A binder for this site on a bacterial DUF4276 family protein has to cover a largely helical surface crowded with charge. Acidic side chains and arginines surround only a modest amount of nonpolar surface, and any polar group that gets buried needs a partner to replace the water it loses. All structures and binding outcomes here were computed, with no experimental measurement.

Target sequence: MRLNFIVEGQTEETFVRDQLVPHLAERSIWVAVRCVQTSRKRNIKYSGGLASYAQARGDISRWMRGELGPDVRFTTMFDLFGLPNGFPGYDAASGLDPINRATALEKAMREDIGDKRLVPYIQVHEFEALVLADPTALSEEYPESAAGAERLKAMADGYASPELINGGSKTAPSKRIKQEIRGYRKSTSGPIITDRIGLPRLRDQCSHFGAWVDNLESLGSSA

Starting binder, an 89-residue minibinder: MSRREREREREREERLRKLFEHKIERLEKLFNVYVRHGMPKRLAAREIIDKFEHKARVLRRRFGELRSFEEILRKAKRDFKRMVRELLR

The binder met the target mainly through its first two helices. Each design mutated the baseline, the best binder up to that point, and was compared with it.

## Design 1: position 30

Leu30Phe, in the first helix, was predicted to destabilize the complex severely. The leucine had rested against target Val21 and Pro22, and with phenylalanine the model could not place the binder reliably. The ring kept the nonpolar character, so its bulk or flat shape was probably the difficulty.

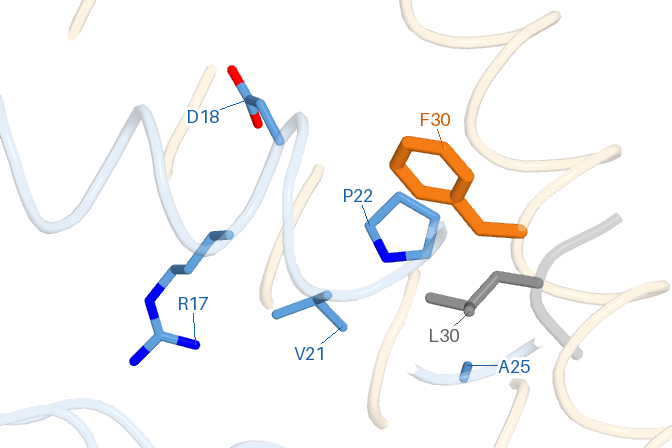
Leu30Phe near target Val21 and Pro22, with the old side chain gray, the new one orange and target residues blue. These views use one predicted model apiece and draw its polar contacts as dashes; the text counts only contacts that most of the models share.

## Design 2: position 58

Val58Ile, in the second helix, was inferior by the score. The valine had only grazed target Thr14, yet one extra carbon left the binding mode uncertain. Room may be limited there, though so light a contact hardly explains the result.

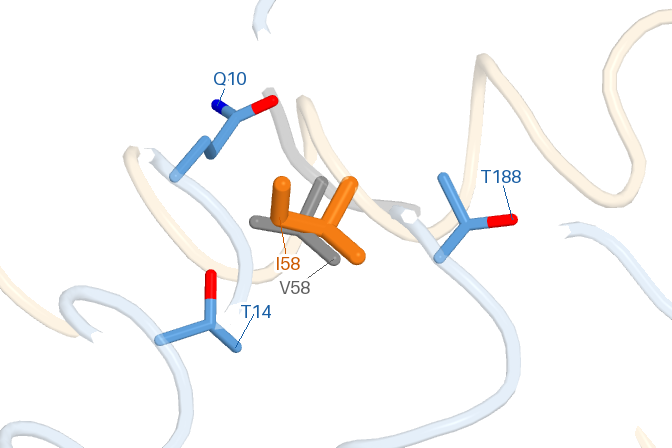
Val58Ile with target Gln10, Thr14 and Thr188.

## Design 3: positions 26 and 34

With Arg26Phe+Tyr34Phe, both in the first helix, predicted binding was much weaker. Arg26 had hydrogen-bonded to the backbone of target Asp18 and formed a salt bridge with Asp195, neither of which a phenyl ring can do. Tyr34 had lain against target Ala25 and Trp30. No dependable pose emerged, and this design alone could not divide the blame.

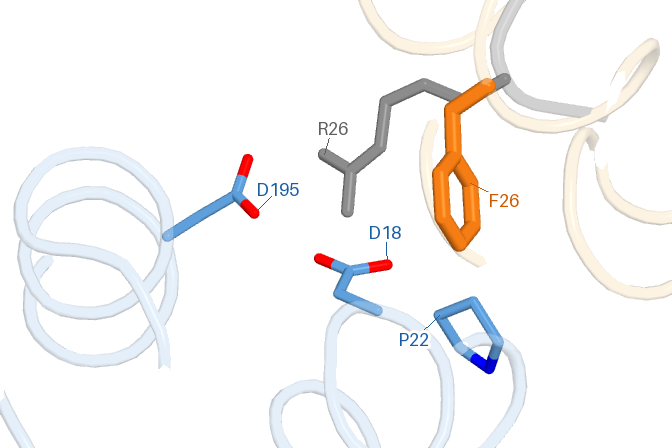
Arg26Phe with target Asp18, Pro22 and Asp195.

## Design 4: positions 30 and 62

Leu30Gln+Arg62Met was far less likely to bind, by the model. Glutamine brought a polar amide to the position facing target Val21 and Pro22. In the second helix, methionine could perhaps mimic the packing of Arg62 on target Glu141 and Ile192, but not its salt bridge to Glu141 or hydrogen bond to Tyr142. Either mutation might have left the pose unresolved.

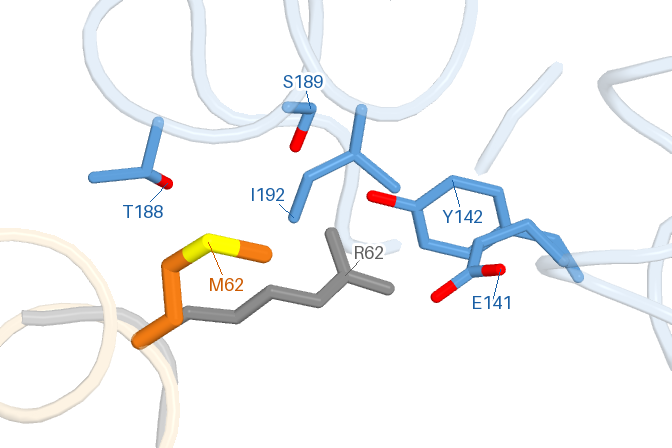
Arg62Met laid onto the earlier design's pose, with target Glu141, Tyr142 and Ile192.

## Design 5: position 34

Tyr34Phe on its own was predicted to be very harmful. It removed just the hydroxyl from the ring lying on target Ala25 and Trp30, yet the model no longer settled on an arrangement. The tyrosine had shown no hydrogen bond to the target, so its contacts did not explain the loss. This mutation could have accounted for design 3, leaving the effect of Arg26Phe unknown.

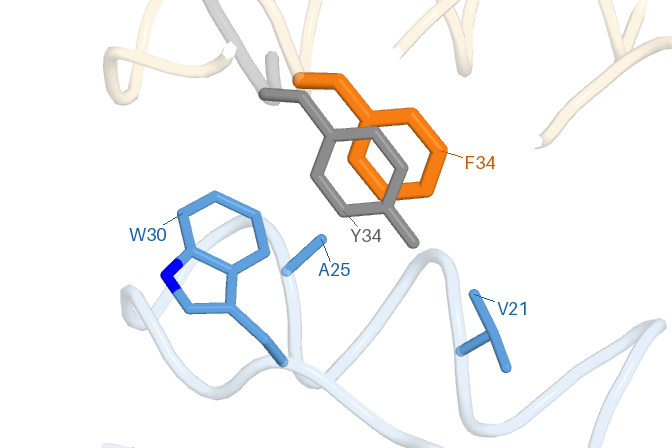
Tyr34Phe with target Val21, Ala25 and Trp30.

## Design 6: position 37

His37Phe, late in the first helix, made predicted binding far weaker. The histidine had packed against target Glu26 and Trp30 while hydrogen-bonding to Ser28. Phenylalanine gave no trustworthy complex, which suggested that this spot needs the ring's polar nitrogens as well as its flat face.

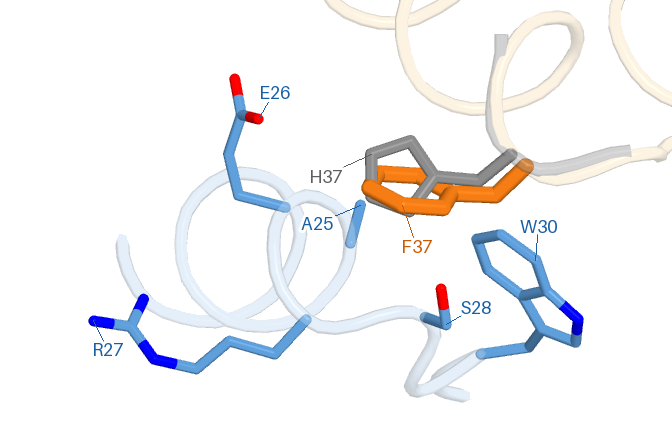
His37Phe laid onto the earlier design's pose, with target Glu26, Ser28 and Trp30.

## Design 7: position 30

Leu30Glu was greatly inferior by the score, and its placement was uncertain. A carboxylate would be costly to bury against target Val21 and Pro22, where leucine had sat. Together with the phenylalanine and glutamine designs, this pointed to a need for a nonpolar side chain of about leucine's size and shape.

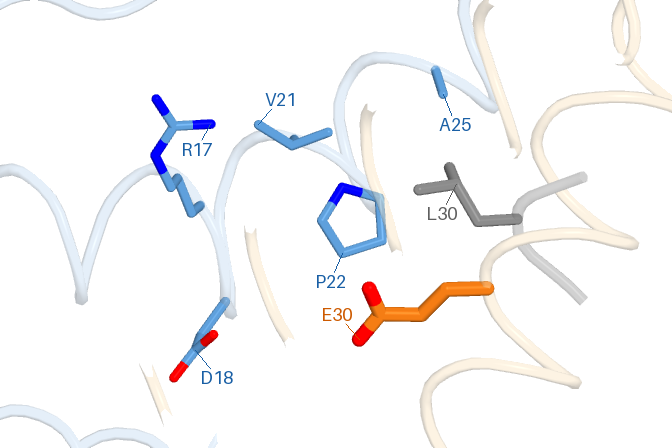
Leu30Glu with target Asp18, Val21 and Pro22.

## Design 8: positions 15 and 55

Arg15Gln+Lys55Tyr was predicted to destabilize the complex strongly. Arg15, in the first helix, had formed a salt bridge with target Glu141, albeit close to the like charge of Arg196. Lys55, in the second, had paired with target Asp18. Neutralizing both may explain why no convincing pose remained, but their effects could not be separated.

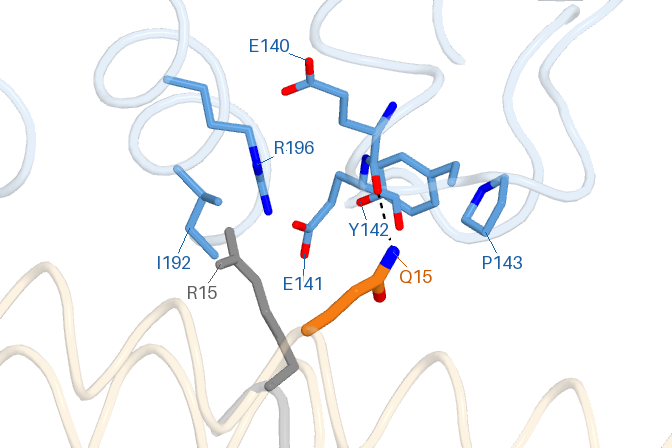
Arg15Gln with target Glu141 and Arg196.

## Design 9: position 33

Val33Thr, in the first helix, was predicted to be helpful and became the baseline. Threonine has nearly the shape of valine, with a hydroxyl in place of one methyl. It kept the packing on target Ala25 and Glu26 and added a hydrogen bond to Glu26, the likely source of the gain.

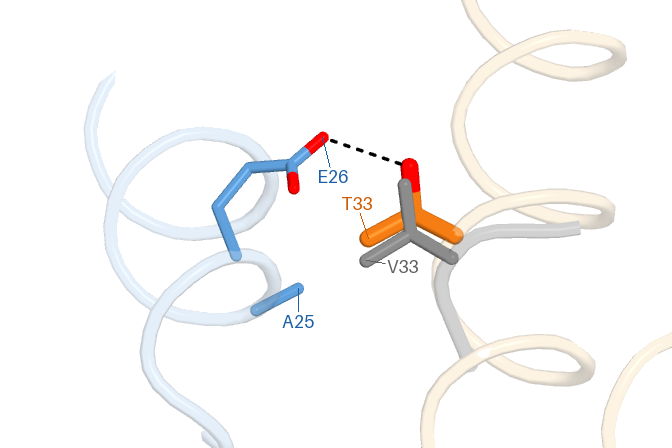
Val33Thr with target Ala25 and Glu26.

## Design 10: position 51

Lys51Leu, in the second helix, made predicted binding much stronger and was carried forward. The lysine had touched target Val21 but held its positive charge near Arg17. Leucine packed against that arginine instead, presumably replacing repulsion with a nonpolar contact. Binder His37 also gained packing on target Ser28, and the improvement came even though binder Asp50 lost its salt bridge to target Arg17.

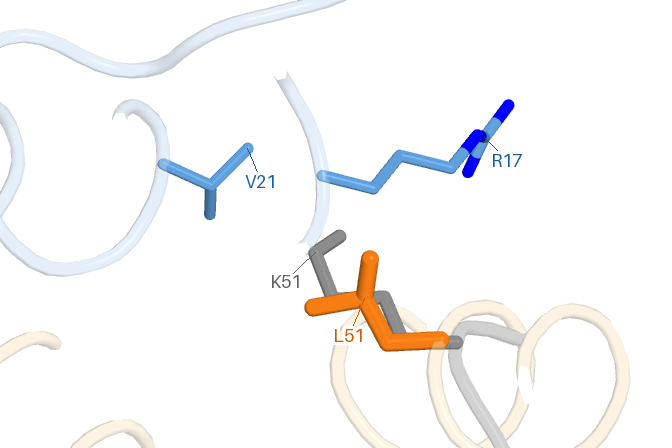
Lys51Leu with target Arg17 and Val21.

## Design 11: positions 15 and 62

Arg15Tyr+Arg62His was superior by the score and became the next baseline. Both arginines gave up salt bridges to target Glu141. Tyr15 packed on target Glu140 and Glu141, with no charge to repel Arg196. His62 kept packing on target Ile192 and lost the arginine's hydrogen bonds to Tyr142 and Ser189. It hydrogen-bonded instead to target Glu141 and Thr188, made a backbone hydrogen bond with Arg185, and lay against Thr188 and Ser189.

Elsewhere, binder Lys55 reached target Asp195, binder Leu59 met target Ile192, and binder Arg61 gained a backbone hydrogen bond with target Arg185, while binder Leu30 left target Val21. Closer packing and new polar contacts seemed to outweigh the lost ion pairs, but the credit belonged to the two mutations jointly.

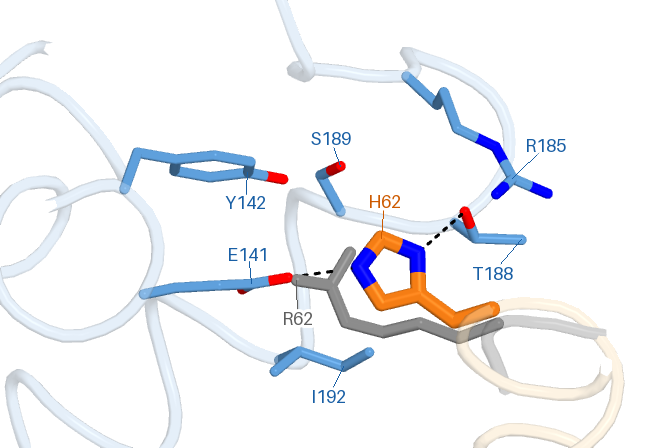
Arg62His with target Glu141, Arg185, Thr188, Ser189 and Ile192.

## Design 12: positions 23 and 54

The model made Lys23Leu+His54Tyr much less likely to bind. Lys23, in the first helix, had formed a salt bridge with target Asp18, and His54, in the second, had packed on target Thr14 and Arg17. Neither replacement held a consistent contact. The binder shifted, breaking contacts from its His37 to target Glu26 and Ser28 and from its Lys55 to target Asp195. The missing charge, the larger ring or both may have displaced it.

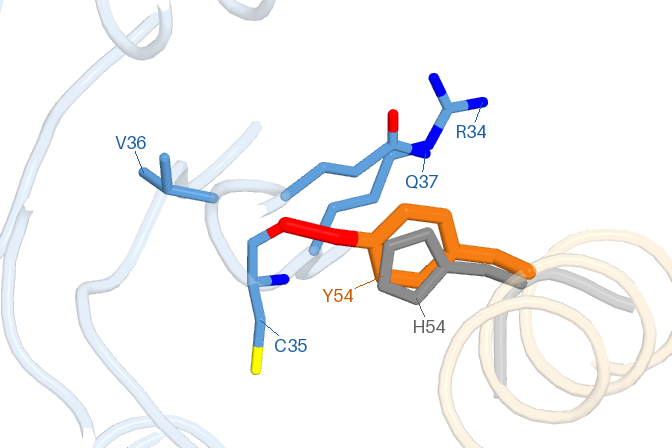
His54Tyr with the old binder laid onto the new pose, showing target Arg34, Cys35, Val36 and Gln37.

## Design 13: position 26

Arg26Lys was predicted to be harmless but no improvement, so the baseline kept arginine. Lysine reproduced the hydrogen bond to the backbone of target Asp18 and the salt bridge with Asp195. A long, positively charged donor was apparently enough.

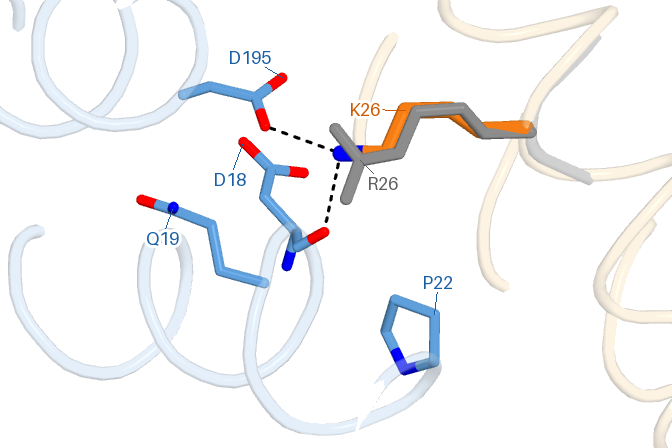
Arg26Lys with target Asp18 and Asp195.

## Design 14: positions 22 and 58

His22Tyr+Val58Lys was predicted to be highly harmful. In the first helix, His22 had just brushed target Arg196, and tyrosine made only glancing contact with it and Asp195. Lys58 exchanged the valine's packing on target Thr14 for a hydrogen bond to Gln10. Binder Arg61 gained packing on target Thr188, but binder Tyr34 left target Trp30 and binder Lys55 lost target Asp195. As with isoleucine, a larger residue at 58 may have fitted poorly, although His22Tyr could also have contributed.

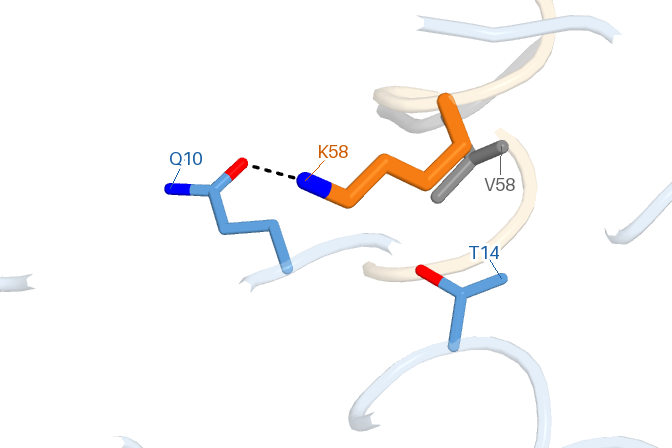
Val58Lys with target Gln10 and Thr14.

## Design 15: position 8

Arg8Met, early in the first helix, left predicted binding essentially unchanged and was not kept. Methionine still packed on target Glu144 without the arginine's salt bridge, while binder Arg61 and Phe63 gained packing on target Thr188 and Glu141, respectively. Either the ion pair was worth little or the new contacts made up for it.

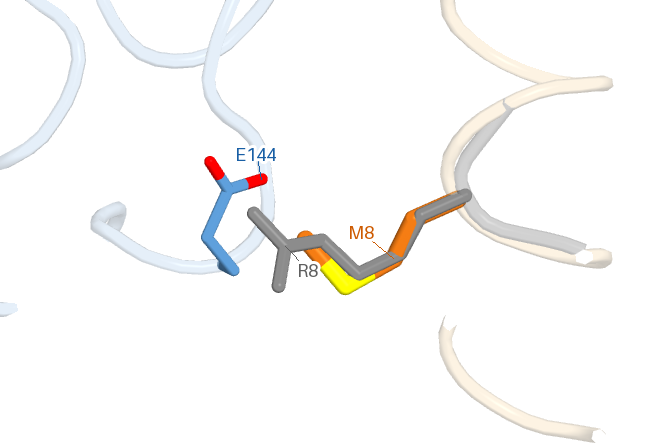
Arg8Met with target Glu144.

## Design 16: position 19

Leu19Ile, in the first helix, was about equal by the score, and the baseline stood. Leucine had packed on target Arg196, whereas isoleucine merely skimmed Ile192, and binder His37 lost its hydrogen bond to the backbone of target Glu26. Neither contact appeared decisive.

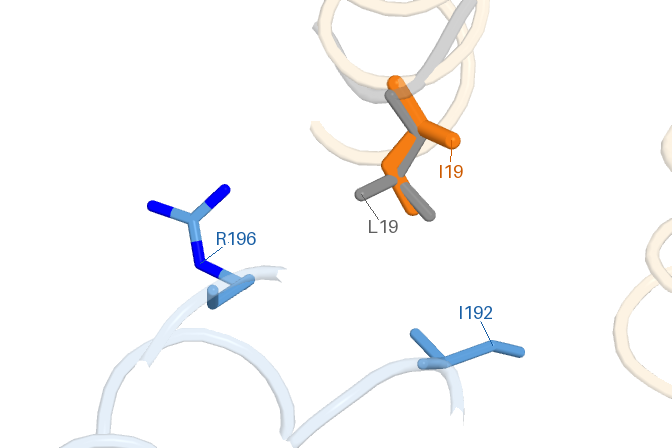
Leu19Ile with target Ile192 and Arg196.

## The resulting binder

The best binder was design 11, carrying Arg15Tyr+Val33Thr+Lys51Leu+Arg62His. It was far superior to the start by the score, with a confidently predicted interface.

Final sequence: MSRREREREREREEYLRKLFEHKIERLEKLFNTYVRHGMPKRLAAREIIDLFEHKARVLRRHFGELRSFEEILRKAKRDFKRMVRELLR

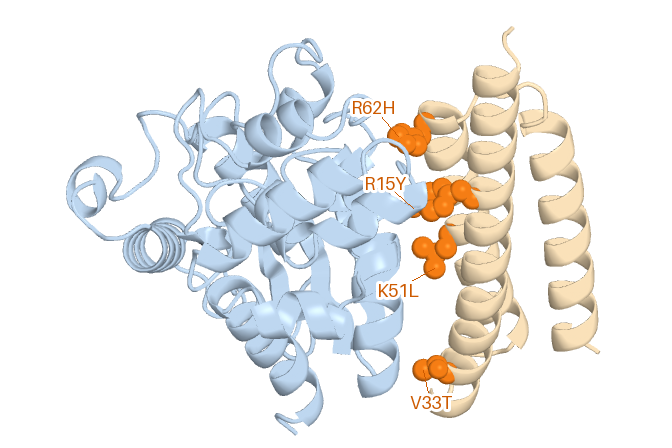
The final complex, with the target pale blue, the binder pale orange and the side chains that differ from the start as orange spheres.

## What the target wants

Along the binder's first helix, the predictions favored leucine at 30 against target Pro22, tyrosine at 34 on Ala25 and Trp30, and histidine at 37 beside Glu26 and Ser28. Threonine was preferred to valine at 33, although its hydrogen bond was absent from the final model. Binder Lys23, Arg26 and Lys55 met the target's acidic Asp18 and Asp195, with lysine serving equally at 26. Positions 8 and 19 tolerated the substitutions tried.

On the second helix, the clearest predicted gain came from uncharged leucine at 51 against target Arg17. Histidine at 54 and valine at 58 covered target Thr14. Around target Glu141 and Ile192, the model favored binder Tyr15 and His62 as a pair, combining ring packing with hydrogen bonds.

The predictions argued against positive charge facing target Arg17, phenylalanine at binder positions 30, 34 or 37, a polar group at 30, and enlargement at 58. Removing the binder's lysines near target Asp18 also looked risky, though it was only tried alongside other mutations.